Nanobody mutations against a Myxococcaceae methyltransferase

The surface covered by the binder lay mostly on helices of a methyltransferase from Myxococcaceae, with a neighbouring strand and loops completing the patch. The binder was a nanobody (VHH) of 121 residues. All structures and outcomes here were computed, and none came from a binding measurement.

Target sequence: MEKAVARPELACELQDVVRAADHLLVPRGALFMVYPASRFGELTSVLWLHRMEPRTARWGHPLADRPAKLVLLHAIKAGRADLTVLPPLVLHGDDEHAFTDEVNAMLF

Starting binder sequence: QVQLVESGGGLVQAGGSLRLSCAASGFTTSNNVVHWYRQAPGKEREWVAAIITSIGYTHYADSVKGRFTISRDNAKNTVYLQMNSLKPEDTAVYYCNVYARDDDGYYDDYWGQGTQVTVSS

The two are predicted to dock like this:
């Protein structure tokens, strides 16, 4: 089973990233994405068009009492429709420009 | 049981239009993804367009964008592909595909029999 990790950083369209993952992944292959929380609805629609089923999602908040900025999403090609929302993450600790070790470990 | 029947194919001159229909039975008003694919002789099947039937979200292959429009009529359990400005390169058997949840909770692909579109120059 093959895994793919995507962090769109440029004007590269979400559709292009997911299409590439769809071509590369075998059935039941895993896609891991970090994406803006504000675009979550678009993310799930594009994944679904490419038969990618979200299995877990975890919201990243800049601070515990602030709205989520990122979503960390795990999807399975041709998987079950069975989403689990994991406990939230606080993205920044004492260095406001760095992810916590926990966040970096989840991405890899 | 999911059944899909395509219709609306035929022979048309370049520059003309056709409207394909995909009538479905065996799925309810649930949130499904419906695709159109096509296959020309000697070539692999290629994706053309898709729609999420509950919300109307659409996407198109670059080769047909601006010329083809996918739409739905949920009351009739039918998805359409309006094909305008047809080119000889559009000649193919067109297939409807539904990505739908089966009884054991897995999503699976269901295919129709296909309808021939022939574009003459």
């Amino acid at each position: 089973m093959e895994k793919a990790v995507a962090r769109p950083e440029l004007a590269c369209e979400l559709q292009d990233v997911v299409r590439a993952a769809d071509h590369l992944l075998v059935p039941r292959g895993a896609l891991f994405m970090v994406y803006p929380a504000s675009r979550f609805g678009e993310l799930t629609s594009v994944l679904w068009l490419h038969r990618m089923e979200p299995r877990t999602a975890r919201w990243g908040h800049p601070l515990a009492d602030r709205p989520a900025k990122l979503v960390l999403l795990h999807a399975i090609k041709a998987g079950r429709a069975d989403l689990t929302v994991l406990p939230p993450l606080v993205l920044h600790g004492d260095d406001e420009h760095a992810f916590t070790d926990e966040v970096n470990a989840m991405l890899f | 049981q999911v059944q899909l029947v395509e219709s609306g194919g035929g022979l048309v001159q370049a520059g003309g239009s056709l409207r394909l229909s995909c009538a479905a039975s065996g799925f309810t008003t649930s949130n499904n993804v419906v695709h159109w694919y096509r296959q020309a002789p000697g070539k692999e099947r290629e994706w053309v367009a898709a729609i999420i039937t509950s919300i109307g979200y659409t996407h198109y292959a670059d080769s047909v964008k601006g010329r083809f429009t996918i739409s739905r009529d949920n009351a009739k359990n039918t998805v359409y592909l309006q094909m305008n400005s047809l080119k000889p390169e559009d000649t193919a058997v067109y297939y409807c595909n539904v990505y739908a949840r089966d009884d054991d909770g897995y999503y699976d692909d269901y295919w129709g029999q296909g309808t021939q579109v022939t574009v003459s120059s």

Numbering runs sequentially along each chain and follows no antibody scheme. Mutations were always in the binder. Each candidate was built from, and compared with, the best design up to that point, called the parent sequence.

The first candidate combined Val34Thr in CDR1 with Tyr57Leu in CDR2. Val34 had no lasting contact with the target, while Tyr57 lay against the target's Ser45 and Leu49. Judged against the parent sequence, the predicted hold was firmer, and both mutations were kept. Thr34 stayed out of the interface, but Leu57 added the target's Val46, and the binder's Trp47 and His59 reached the target's His50. Leucine may have suited this largely nonpolar helix face, although the pair alone could not assign the credit.

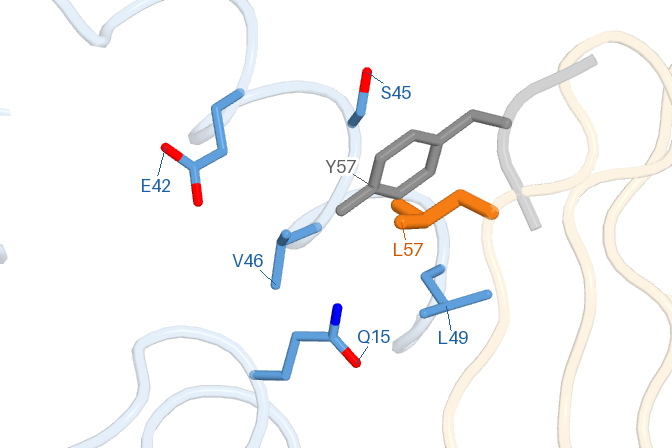
Tyr57Leu beside the target's Gln15, Ser45, Val46 and Leu49, with the old side chain gray, the new one orange and target residues blue. Each close-up shows one of several predicted models, with close polar atoms joined by dashes; the text goes by what most predictions agree on, which may be fewer bonds.

Thr29Ser changed a CDR1 residue that made no regular contact with the target. The computation gave weaker binding, so Thr29 stayed. Serine made no contact either, and the binder's His35 lost its packing with the target's Arg51. Any effect of the missing methyl group was presumably indirect.

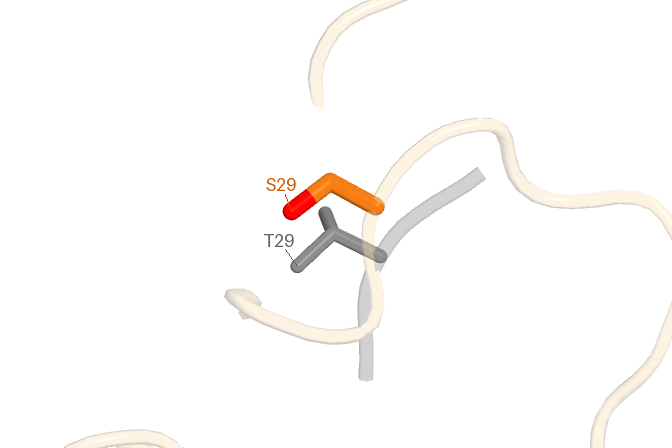
Thr29Ser, with no target residue near enough to be drawn.

Tyr99Asp replaced a CDR3 residue that rested against the target's Trp48, Arg51 and Ala78 and hydrogen-bonded to its Glu53. The computed outcome was strongly negative for binding. The variant could not be placed reliably on the target. Aspartate probably failed to replace the ring's broad packing, and it would have brought a negative charge toward Glu53.

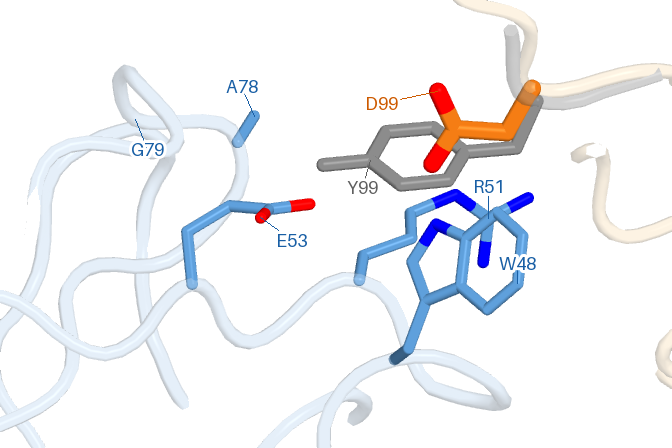
Tyr99Asp, laid onto the parent's pose, with the target's Trp48, Arg51, Glu53 and Ala78.

Asn32Tyr altered a CDR1 residue that only grazed the target's Trp48. The variant was predicted to bind better and became the parent sequence. Tyrosine also just brushed Trp48, but the binder's Arg101 gained a salt bridge to the target's Glu53, and its Asp104 a backbone hydrogen bond to the target's Arg80. The benefit may have come from a shift in the neighbouring CDR3.

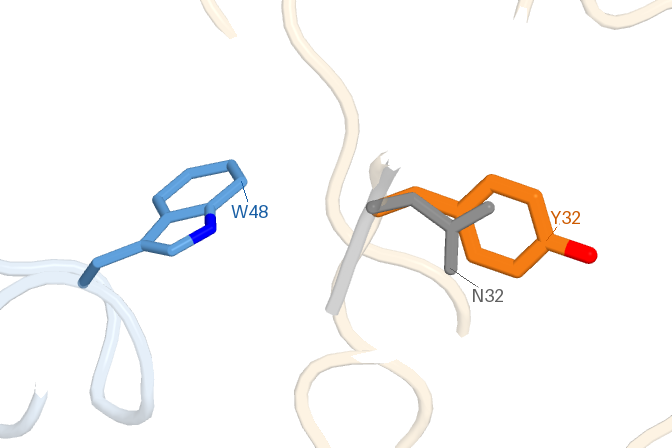
Asn32Tyr next to the target's Trp48.

Leu57Tyr restored the starting residue where leucine lay against the target's Ser45, Val46 and Leu49. There was reason to expect much weaker binding, and leucine was retained. Tyrosine kept those partners and hydrogen-bonded to the target's Gln15, yet the binder's Trp47 and Ala50 parted from the target's His50 and Leu49, respectively. The larger ring apparently disturbed the surrounding fit. This single reversal supported a role for Leu57 in the first candidate's gain.

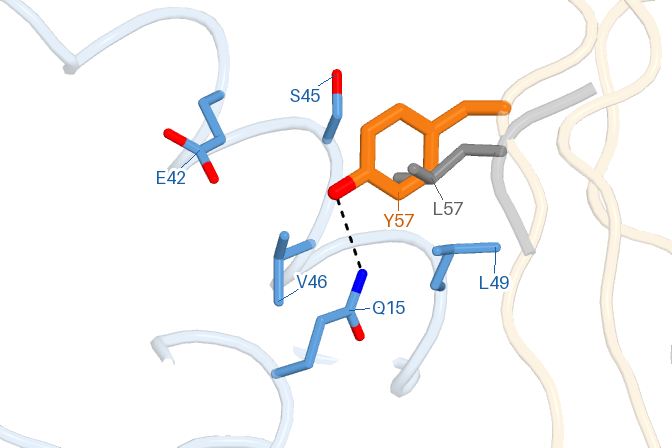
Leu57Tyr among the target's Gln15, Ser45, Val46 and Leu49.

Tyr32Val put a small branched residue where tyrosine skimmed the target's Trp48. With this mutation, engagement was predicted to be roughly preserved, and the parent sequence kept Tyr32. Valine touched Trp48 just as lightly. The earlier gain therefore seemed not to need an aromatic ring, and perhaps came from replacing asparagine with something less polar.

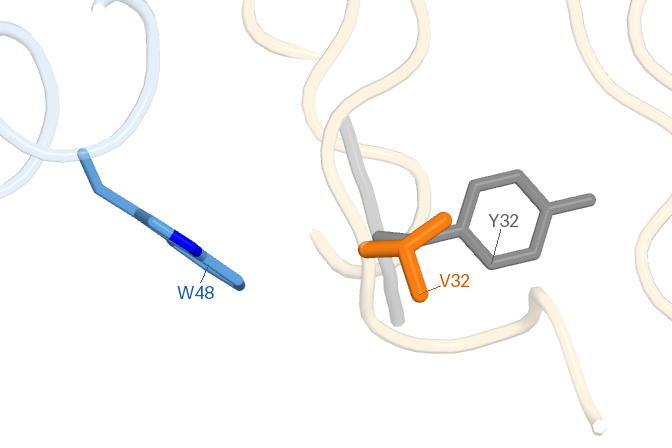
Tyr32Val next to the target's Trp48.

Leu57Pro again removed the leucine that met the target's Ser45, Val46 and Leu49. Against the parent sequence, the modelled hold was far looser, and the mutation was dropped. Proline reached only Ser45, and the salt bridge from the binder's Arg101 to the target's Glu53 disappeared. Its short ring probably left the nonpolar patch uncovered and may have strained the backbone.

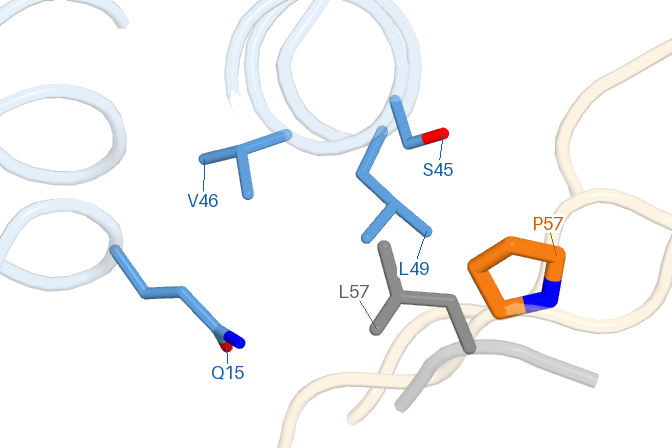
Leu57Pro with the target's Gln15, Ser45, Val46 and Leu49.

Gly105Asp changed a CDR3 glycine whose backbone hydrogen-bonded to that of the target's Ala81. The computation gave tighter binding, and Asp105 joined the parent sequence. Aspartate lost that bond and only skirted the target's Arg80 and Ala81, while the binder's Asn31 and Asp109 regained packing with the target's Trp48 and Arg51, respectively. A less flexible loop or a general attraction to Arg80 might have helped, but Asp105 showed no salt bridge.

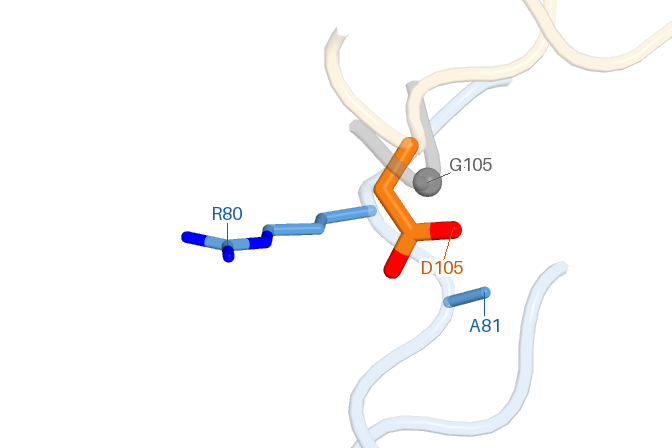
Gly105Asp beside the target's Arg80 and Ala81.

Ile52Phe enlarged a CDR2 residue nestled against the target's Ser45, Trp48 and Leu49. The computed effect on binding was strongly negative, so Ile52 remained. No dependable binding arrangement emerged. Phenylalanine was probably too bulky for the space that isoleucine filled.

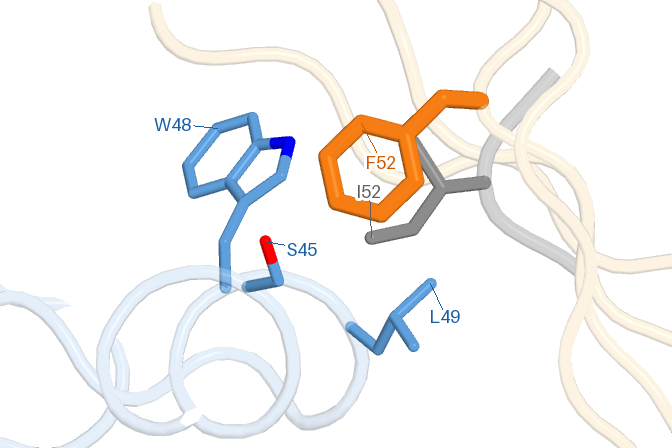
Ile52Phe with the target's Ser45, Trp48 and Leu49.

Val33Leu and Leu57Val were tried together. Val33, in CDR1, contacted the target's Trp48 and Leu49, and Leu57 covered its Ser45, Val46 and Leu49. The variant was predicted to bind far worse and was set aside. Its position on the target was uncertain. Crowding at 33 or a gap at 57 could each have spoiled the fit around Leu49.

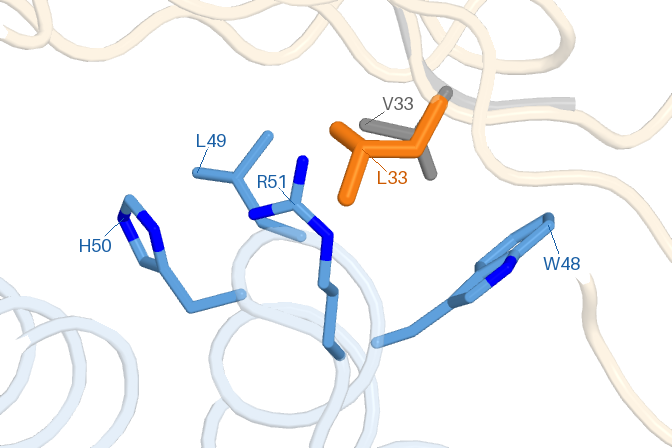
Val33Leu, laid onto the parent's pose, with the target's Trp48, Leu49, His50 and Arg51.

Ile52Pro was paired with Leu57Ile. Both original residues touched the target's Ser45 and Leu49, with Ile52 also meeting its Trp48 and Leu57 its Val46. Weaker binding was expected from this pair, and neither mutation was kept. Pro52 retained only a glancing contact with Leu49, whereas Ile57 held leucine's partners and added the target's Gln15. Lost packing at 52 was the likelier cause, though neither change was tested alone.

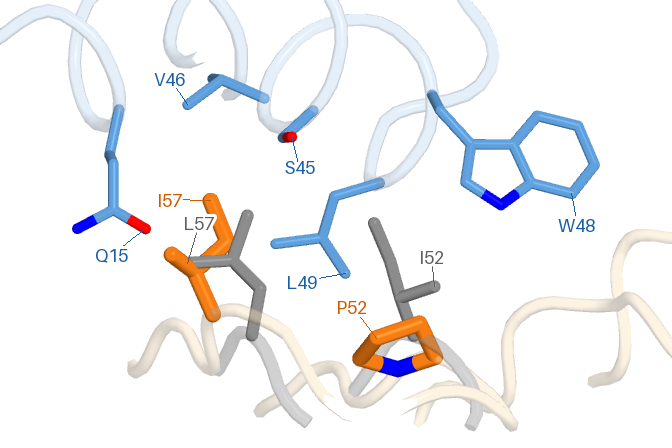
Ile52Pro and Leu57Ile with the target's Gln15, Ser45, Val46, Trp48 and Leu49.

Asn31Val replaced a CDR1 residue that leaned on the target's Trp48. With valine there, engagement was predicted to be severely impaired, so Asn31 stayed. The modelled complex was too uncertain to yield contacts. Valine's branching close to the backbone may have been incompatible with the loop's shape.

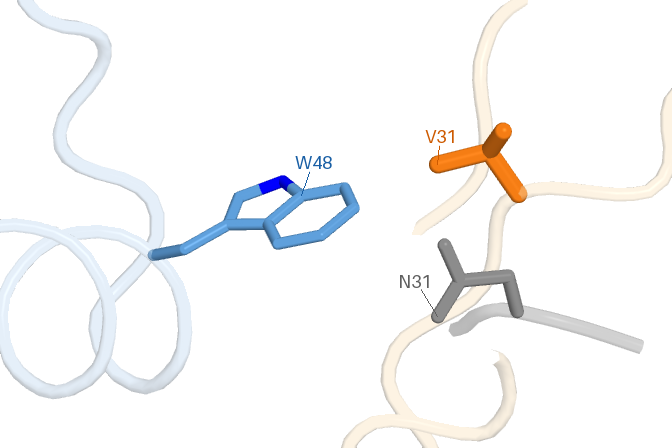
Asn31Val next to the target's Trp48.

Asn97Leu removed a CDR3 side chain that hydrogen-bonded to the target's Arg51. The predicted hold was looser than the parent's, and Asn97 was retained. Leucine made no lasting contact, and the binder's His35 and Tyr37 also lost Arg51, although its Tyr99 gained hydrogen bonds to the target's backbone. The arginine seemed to need a polar partner here.

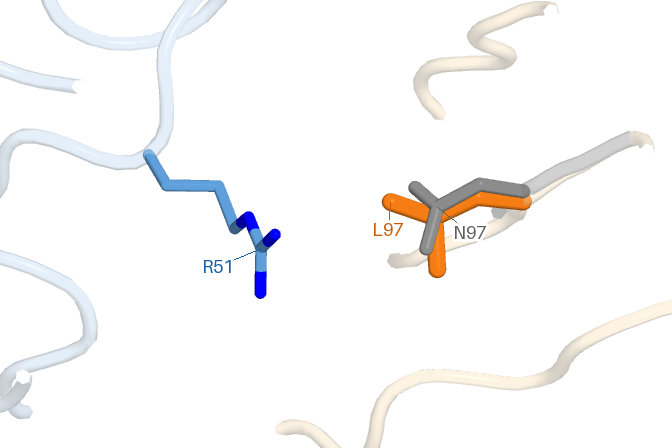
Asn97Leu beside the target's Arg51.

Ser54Met and Ile55His changed adjacent CDR2 residues that lightly touched the target's Trp48 and Ser45, respectively. The computation gave weaker binding, and both were discarded. Met54 made no stable contact, and His55 still only brushed Ser45. These small differences did not explain the loss.

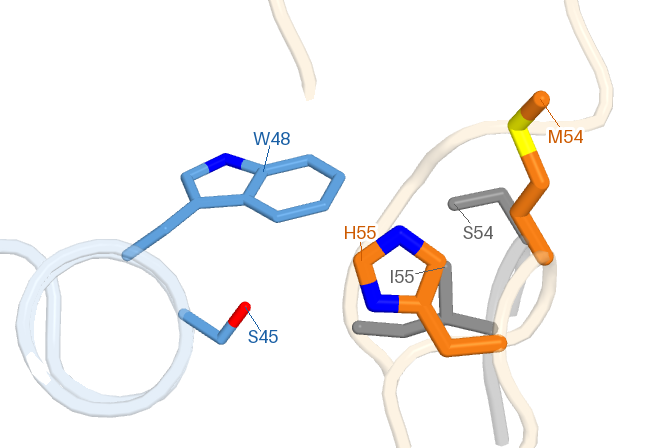
Ser54Met and Ile55His near the target's Ser45 and Trp48.

Thr58Ser came with Asp105Gly. Thr58, in CDR2, formed a backbone hydrogen bond with the target's Gln15, and Asp105 sat at the fringe of its Arg80 and Ala81. The computed outcome was negative for binding, leaving the parent sequence unchanged. Ser58 lost the bond, and Gly105 only grazed the target. The result agreed with the earlier preference for Asp105, but either mutation could have contributed.

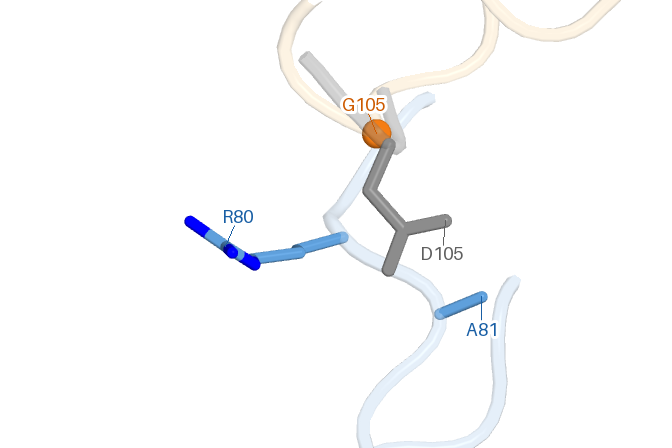
Asp105Gly beside the target's Arg80 and Ala81.

Leu57Val, now alone, shortened the side chain lying across the target's Ser45, Val46 and Leu49. The variant was predicted to bind far worse and was not adopted. Valine kept only a faint contact with Leu49, suggesting that it was too short. This mutation could have accounted for the earlier loss alongside Val33Leu, leaving the effect of Leu33 unknown.

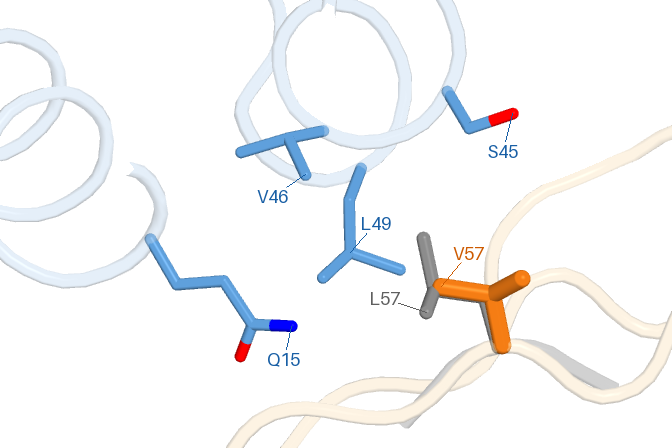
Leu57Val with the target's Gln15, Ser45, Val46 and Leu49.

His59Ser changed a CDR2 residue that lay against the target's Gln15, Arg19 and His50 and hydrogen-bonded to its Asp16 and His50. There was reason to expect much weaker binding, so His59 stayed. Serine hydrogen-bonded to Gln15 and His50 but lost the packing and the bond to Asp16. The binder's Asp62 and Lys65 gained salt bridges to the target's Arg19 and Asp16, respectively, though Lys65 also approached the like-charged Arg19. These apparently could not replace a ring that both filled space and made hydrogen bonds.

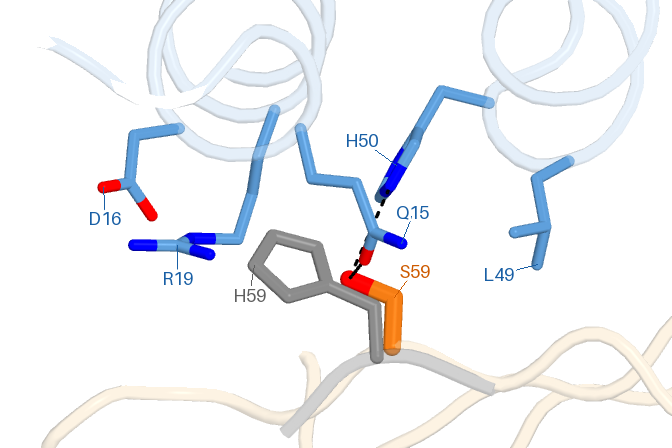
His59Ser among the target's Gln15, Asp16, Arg19, Leu49 and His50.

The best design overall carried Asn32Tyr, Val34Thr, Tyr57Leu and Gly105Asp. It was predicted to bind far better than the starting binder, with a confidently modelled interface.

Final binder sequence: QVQLVESGGGLVQAGGSLRLSCAASGFTTSNYVTHWYRQAPGKEREWVAAIITSIGLTHYADSVKGRFTISRDNAKNTVYLQMNSLKPEDTAVYYCNVYARDDDDYYDDYWGQGTQVTVSS

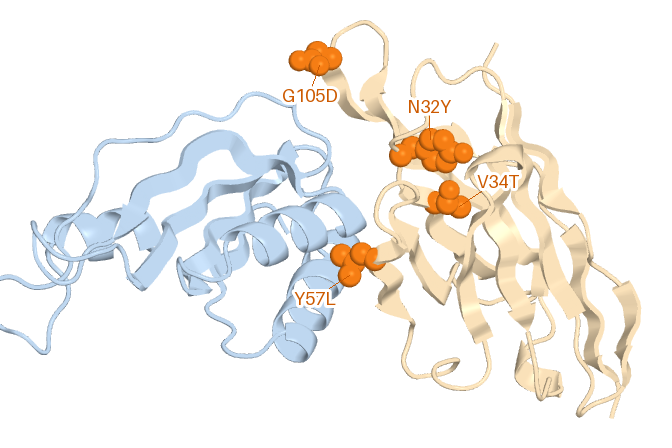
The final complex, with the target pale blue, the binder pale orange and side chains differing from the start as orange spheres.

The predictions favored closely fitting aliphatic side chains over the target's Ser45, Val46, Trp48 and Leu49, supplied by the binder's Val33, Ile52 and Leu57, with Asn31 beside Trp48. Around the target's Arg51 and Glu53, they favored polar and aromatic partners: the binder's His35, Tyr37, Asn97, Tyr99 and the salt-bridging Asp109. The binder's His59 suited the target's Gln15, Asp16, Arg19 and His50. At the binder's edges, tyrosine or valine at 32 and aspartate at 105 were preferred despite little direct contact.

The binder changes that the predictions most disfavored were tyrosine, proline or valine at 57, phenylalanine at 52, valine at 31, and small polar replacements for the rings at 59 and 99. Leucine at 97 and serine at 29 carried smaller penalties. In these models, new hydrogen bonds or salt bridges did not make up for lost packing.